Side-chain replacements in a minibinder against Ribonuclease 3

The surface that this binder covered was a largely helical patch of hydrophobic side chains, bordered by charged ones, on the RNase III domain of Ribonuclease 3 from Colwellia psychrerythraea. The binder, 90 residues long, laid two helices across it. Nothing was measured in a lab: structures and outcomes alike were computed.

Target sequence: LARLTKKLGYEFNEPLLLVQALTHRSAKGAHNERLEFLGDSILGFVIAEALYDKFPKHDEGDLTRMRSSLVKGVTLAEVARDFNLGECLILGPGELKSGGHHRESILEDAIEAIIGAVYLDSN

Starting binder sequence: GPMTQAEIDAKIDGQLVGFIMLTQFLIKLLRDGRATFRRQAAEAFRAGDDDETRRLRAKAADTSFLIDILELGVVLLQAFLAEQRERAAQ

Predicted structure:
Amino acid sequence: LARLTKKLGYEFNEPLLLVQALTHRSAKGAHNERLEFLGDSILGFVIAEALYDKFPKHDEGDLTRMRSSLVKGVTLAEVARDFNLGECLILGPGELKSGGHHRESILEDAIEAIIGAVYLDSN
Amino acid sequence: GPMTQAEIDAKIDGQLVGFIMLTQFLIKLLRDGRATFRRQAAEAFRAGDDDETRRLRAKAADTSFLIDILELGVVLLQAFLAEQRERAAQ
Repeated sequence: LARLTKKLGYEFNEPLLLVQALTHRSAKGAHNERLEFLGDSILGFVIAEALYDKFPKHDEGDLTRMRSSLVKGVTLAEVARDFNLGECLILGPGELKSGGHHRESILEDAIEAIIGAVYLDSN
Repeated sequence: GPMTQAEIDAKIDGQLVGFIMLTQFLIKLLRDGRATFRRQAAEAFRAGDDDETRRLRAKAADTSFLIDILELGVVLLQAFLAEQRERAAQ
């Protein structure tokens, strides 16, 4: 966890929030799904505000498509792999055995959950 | 009891600071990832692998666009924070 915290550049006041963010639903304990929901929403808000400002002549449908494309056009999973985040994930035995620590969706969700955790920890 | 104005101002300030920190954190992660894509693209180019070079350069370009949008987001949030702090100081 210390190596991950250093790579993230954020010191948690409540380290259990980071533990929760790293915990997949397959494992016991508080898992990251609600944190991921929060982090995804925060990311969406910041992107939406910037798009609204930058593209004042585009309609809502265009802005929605642009927001979706921006998130899908960059894979957070590859960024997570650069941090070796998979080694820090808490997975249930079956998920770990099937290679869950390398799975794109699990890595992406964990990054979003970390975003949510930082938000809650920093208030 | 209901929140005082000072308590409301402090909560708004903290939320804006949190959003700014969070967005800057994500920009840092994306910049690191972009550097990796660019390094890999240079390696693929030297190896003569045109398809891989093109794929990696596209990933770097997509990352750059997202970074640009998020950097604008930070600027907007910083402006809101400055306005909030100026108002609270009155």

Each trial made one or two replacements in the best design so far, called the current lead.

In trial 1, the binder given L70V was predicted to bind the target worse. The binder's Leu70, on helix 2, had only grazed the target's Leu43, Val46 and Ile47, yet with the shorter valine no reliable pose emerged. Such light contacts did not explain the loss.

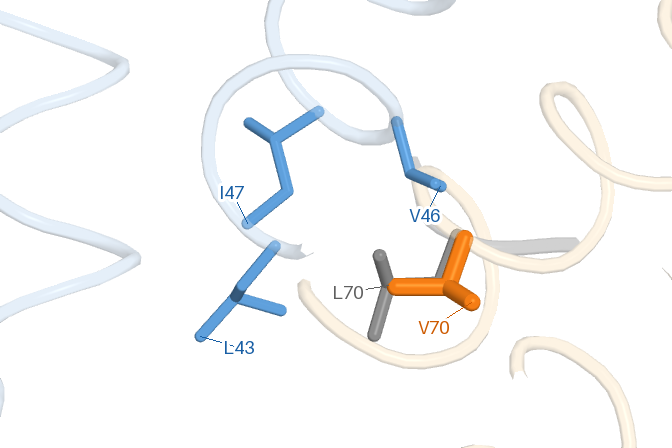
L70V is shown with the old side chain in gray, the new one in orange, and the target's Leu43, Val46 and Ile47 in blue. Here and below, any dashes link polar atoms that lie close in one sampled model; the discussion ignores those that don't recur across predictions.

In trial 2, I69N seemed to disfavor the modelled complex relative to the current lead. The binder's Ile69, on helix 2, had rested against the target's Ile47, Lys54 and Leu70. The asparagine variant could not be placed with confidence, perhaps because a polar amide suited this greasy patch poorly.

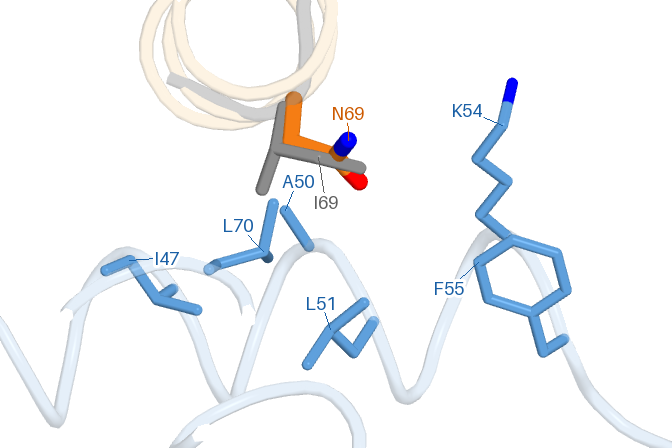
I69N is shown laid onto the earlier pose, near the target's Ile47, Lys54 and Leu70.

Trial 3 combined L29K and L72R, and the predicted hold on the target was looser. The binder's Leu29, on helix 1, had met the target's Phe83, while Leu72, on helix 2, had met the target's Ala50 and Lys54. The pose became uncertain. Burying a lysine or bringing an arginine near Lys54 could each have been costly, but their effects were not separated.

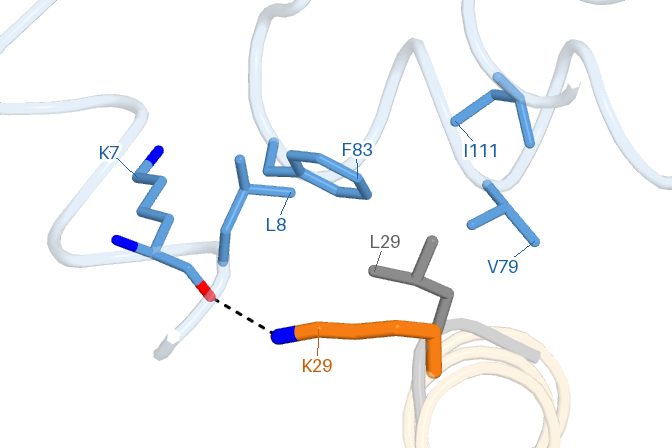
L29K is shown with the target's Leu8, Val79 and Phe83.

With G33L in trial 4, the predicted association improved greatly. The binder's Gly33, on helix 1, had made no lasting contact, whereas leucine lay against the target's Glu78, Val79 and Asp82. Among other shifts, the binder's Leu29 gained the target's Val79, and its Phe37 left Glu78. Leucine probably filled vacant space, and may also have steadied the helix. This variant became the current lead.

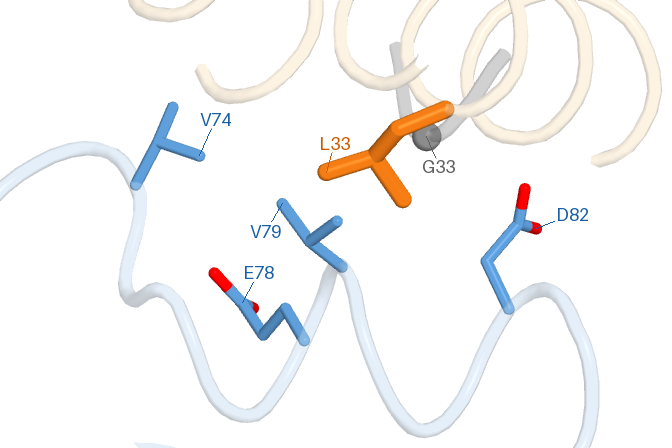
G33L is shown with the target's Glu78, Val79 and Asp82.

In trial 5, the interaction made by the L66V variant lost much of its predicted strength. The binder's Leu66, on helix 2, had pressed on the target's Leu70, and valine left no dependable pose. A shorter, beta-branched side chain may have lacked the reach and suited the helix less well.

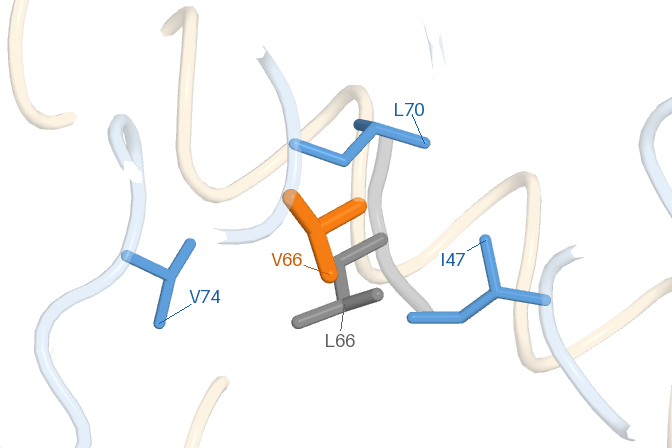
L66V is shown with the target's Ile47, Leu70 and Val74.

Given F25V in trial 6, the binder was expected to bind better. Its Phe25, on helix 1, had contacted the target's Leu8, Tyr10, Ile114, Ile115 and Val118. Valine gave up the two isoleucines, while the binder's Lys28 gained packing against the target's Lys7. The smaller residue may have let the helix settle more comfortably. F25V joined G33L in the current lead.

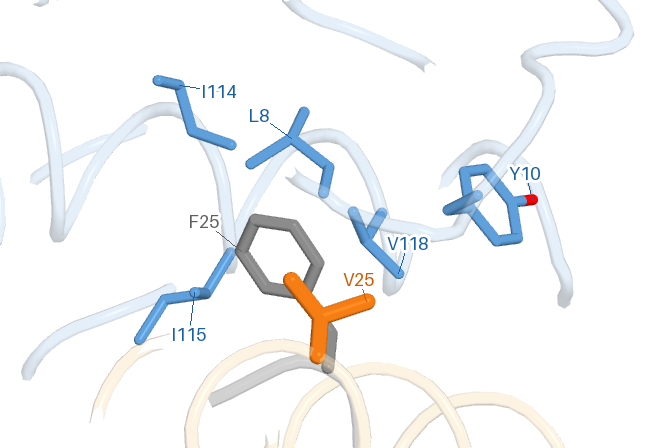
F25V is shown with the target's Leu8, Tyr10 and Val118.

In trial 7, L30Y seemed to leave predicted complex formation unaffected. The binder's Leu30, on helix 1, had brushed the target's Val74 and Val79, and tyrosine engaged both more fully. However, the binder's Leu70 lost the target's Ile47, which may have offset the gain. Leucine stayed.

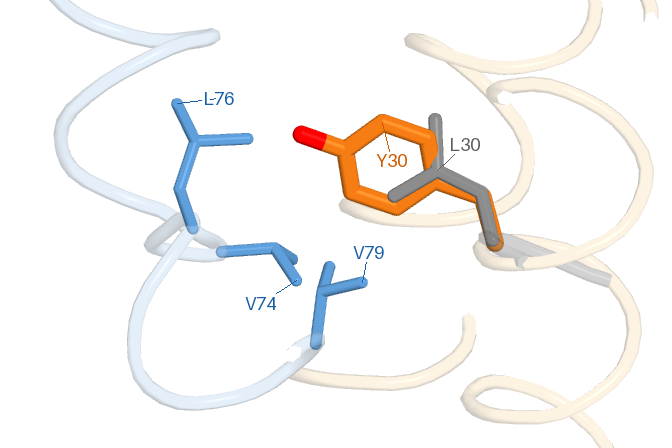
L30Y is shown with the target's Val74, Leu76 and Val79.

In trial 8, the I69G variant's computed hold was far looser than the current lead's. Glycine removed the side chain that had lain against the target's Ile47, Leu51 and Leu70, and no convincing pose remained. Together with I69N, this suggested that the position needed hydrophobic bulk, though both replacements could also have weakened the helix.

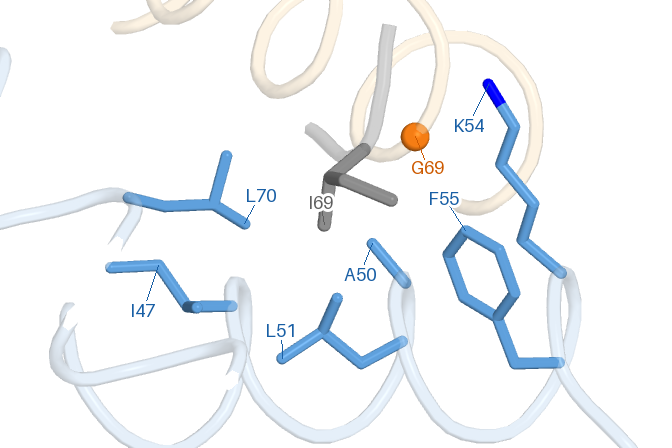
I69G is shown with the target's Ile47, Leu51 and Leu70.

With V25Y in trial 9, the modelled association deteriorated sharply. Of valine's target partners, Leu8, Tyr10 and Val118, tyrosine kept only Leu8, and the binder's Met21 and Lys28 also lost packing. The large ring probably displaced this stretch of helix 1, consistent with valine's advantage over phenylalanine.

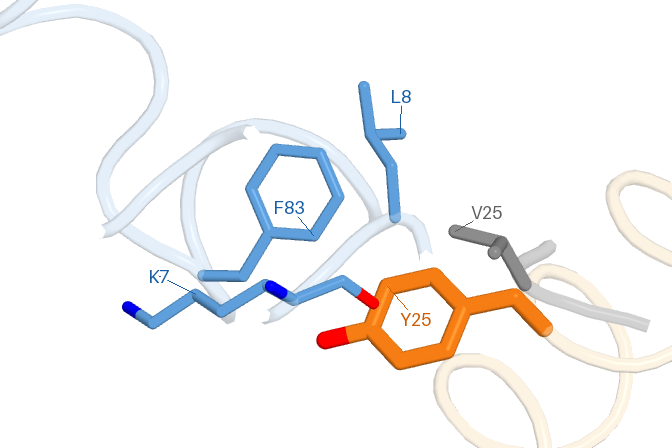
V25Y is shown with the old binder laid onto the new pose, near the target's Lys7, Leu8 and Phe83.

In trial 10, the T63H variant's interaction kept the predicted strength of the current lead. The binder's Thr63, on helix 2, had skimmed the target's Val74, and histidine merely skimmed Glu78 instead. Neither seemed to contribute much, and threonine was retained.

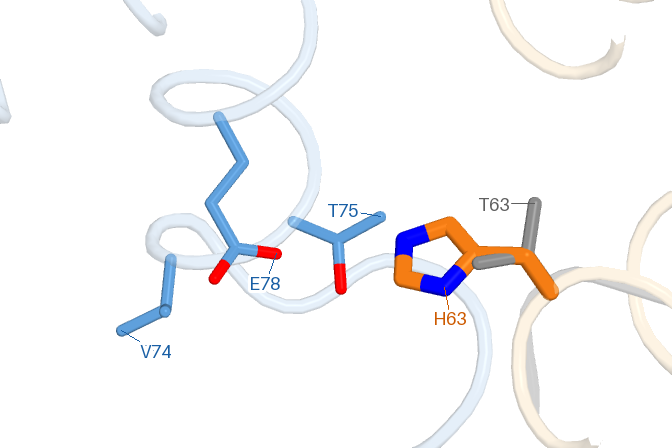
T63H is shown with the target's Val74, Thr75 and Glu78.

Given M21V in trial 11, the binder was predicted to bind about as well as before. Its Met21, on helix 1, had reached the target's Tyr10, Val118 and Ser122. Valine lost only Val118, apparently a dispensable contact for this position. The current lead was unchanged.

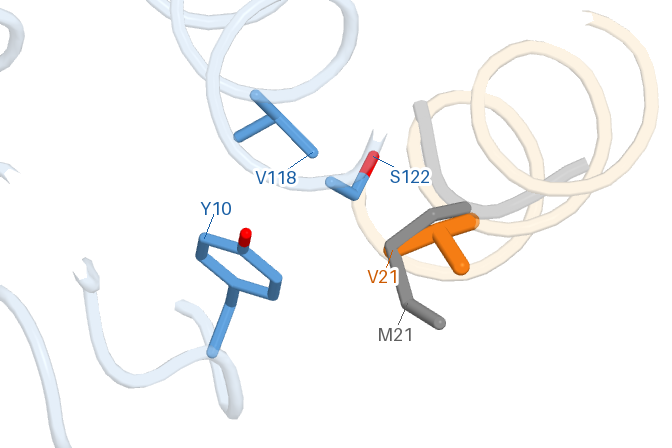
M21V is shown with the target's Tyr10, Val118 and Ser122.

In trial 12, F19M with K59M seemed to strongly disfavor the modelled complex. On helix 1, Met19 kept phenylalanine's contacts with the target's Phe45 and Tyr119 but lost Ile42. On helix 2, the uncharged Met59 could not maintain lysine's salt bridge to the target's Glu78. The binder's Val25 and Leu26 lost packing too. The broken charge pair was a plausible cause, but neither replacement was tested alone.

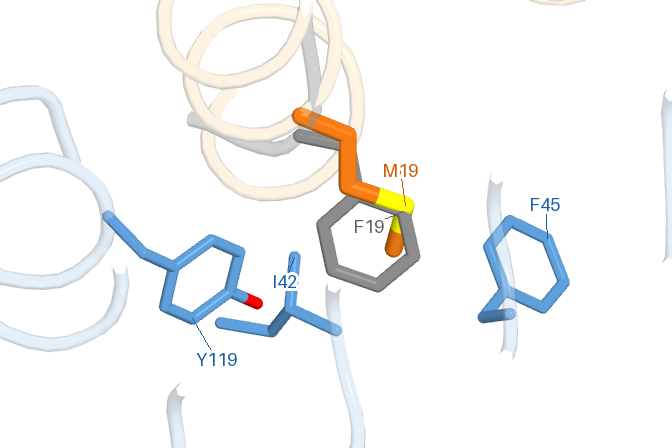
F19M is shown with the target's Ile42, Phe45 and Tyr119.

Trial 13 paired Q15L with V25W, and the predicted hold was far looser. Binder position 15, on helix 1, traded a backbone hydrogen bond to the target's Asn123 for packing on Tyr119. Tryptophan reached the target's Ile114 and Ile115 and hydrogen-bonded to the Leu8 backbone, but it lost Tyr10, and the binder's Lys28 let go of the target's Lys7. Crowding at position 25 would fit the earlier trials, although Q15L may have contributed.

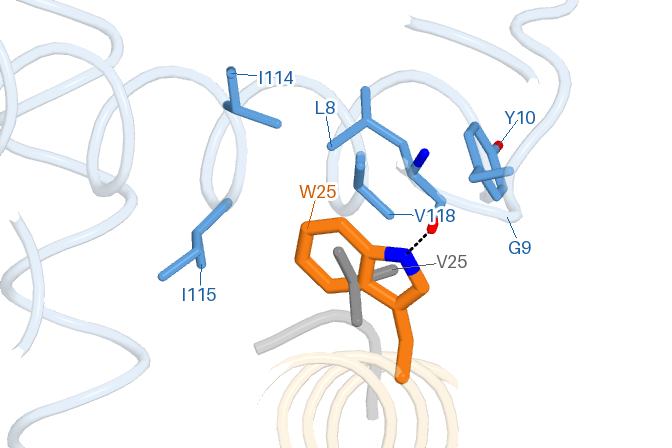
V25W is shown with the target's Leu8, Ile114, Ile115 and Val118.

With L30I and T63I in trial 14, the computed association seemed to hold. The binder's Leu30 and Thr63 had both been marginal contacts. Ile30 only grazed the target's Val79, and Ile63 found no consistent partner, so little changed at the interface. Neither was carried forward.

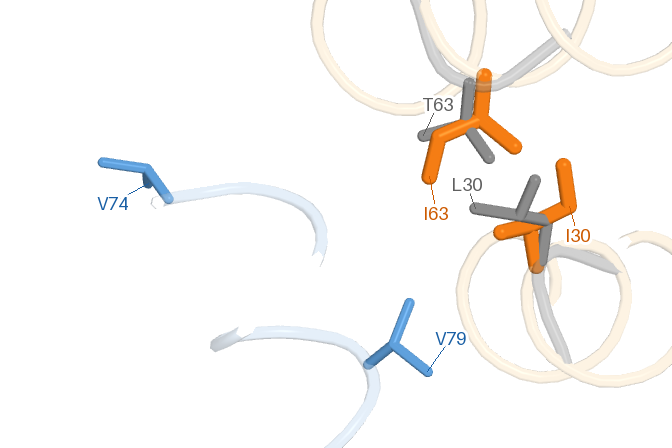
L30I and T63I are shown with the target's Val74 and Val79.

In trial 15, the interaction made by the variant with F19L and L22A gained predicted strength. Leu19 kept the target's Ile42 and Tyr119 while giving up Phe45. A turn along helix 1, Ala22 kept the target's Ile115 and Tyr119 and exchanged Ile42 for Val118. The binder's Leu26 regained Ile115, and its Leu33 and Lys59 added hydrogen bonds to the target's Asp82 and Gly73, respectively. The smaller pair may have allowed closer seating, though neither could be credited alone. Both entered the current lead.

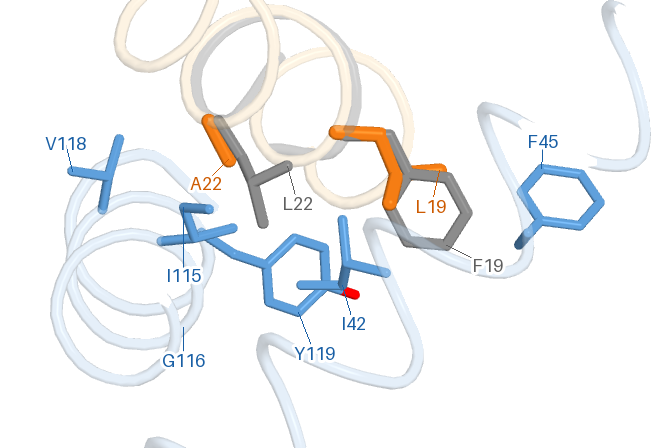
L22A and F19L are shown with the target's Ile42, Ile115, Val118 and Tyr119.

In trial 16, T36H seemed to make no difference to predicted complex formation. The binder's Thr36, on helix 1, had hydrogen-bonded to the target's Asp82. Histidine scarcely reached it, and the backbone bond from the binder's Leu33 also disappeared. These bonds may have been worth little because water could substitute for them. Threonine stayed.

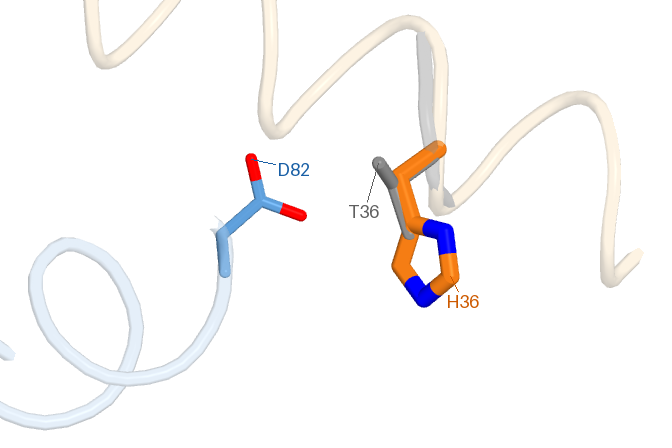
T36H is shown with the target's Asp82.

Trial 17 combined L19Y and D32G, and the predicted hold was neither firmer nor looser. Tyr19 added the target's Phe45 to leucine's partners, Ile42 and Tyr119. The binder's Asp32, also on helix 1, had made faint contact with the target's Lys7 and Asp82, and glycine retained only the latter. The two effects may have been small or may have cancelled, and neither replacement was kept.

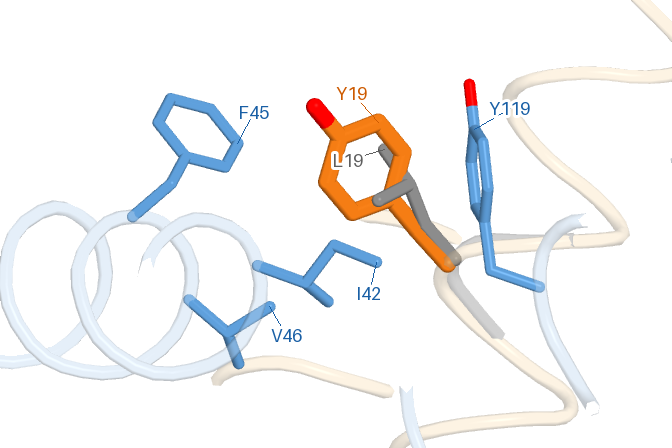
L19Y is shown with the target's Ile42, Phe45 and Tyr119.

The best design overall came from trial 15. It carried F19L, L22A, F25V and G33L, and was predicted to bind far better than the start.

Final binder sequence: GPMTQAEIDAKIDGQLVGLIMATQVLIKLLRDLRATFRRQAAEAFRAGDDDETRRLRAKAADTSFLIDILELGVVLLQAFLAEQRERAAQ

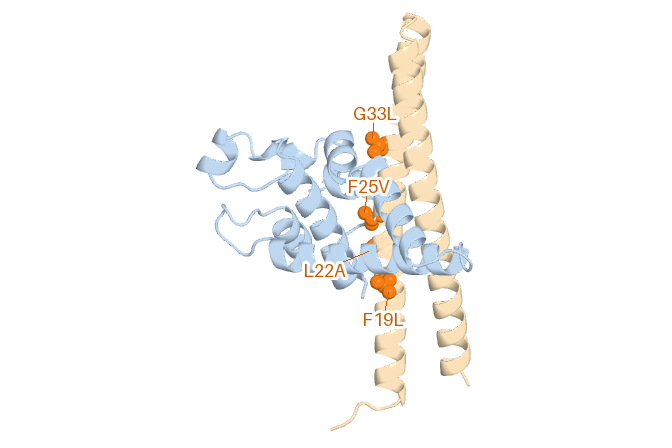
The whole final complex is shown with the target in pale blue, the binder in pale orange, and side chains that differ from the start as orange spheres.

Against this target, the predictions favored a hydrophobic face with side chains sized to each site. On binder helix 1, that meant leucine rather than glycine at 33, a compact valine at 25 facing the target's Leu8, Tyr10 and Val118, and the pairing of Leu19 with Ala22. On helix 2, it meant keeping the aliphatic bulk of Leu66, Ile69 and Leu70 over the target's Ile47 and Leu70. Paired replacements gave less direct support for keeping the binder's Leu29 and Leu72 nonpolar and its Lys59 charged opposite the target's Glu78.

Binder positions 21, 30, 32, 36 and 63 tolerated the replacements tried, without benefit. The predictions disfavored aromatic rings at 25, shortened or polar side chains in the helix 2 cluster, and positive charges introduced together at 29 and 72.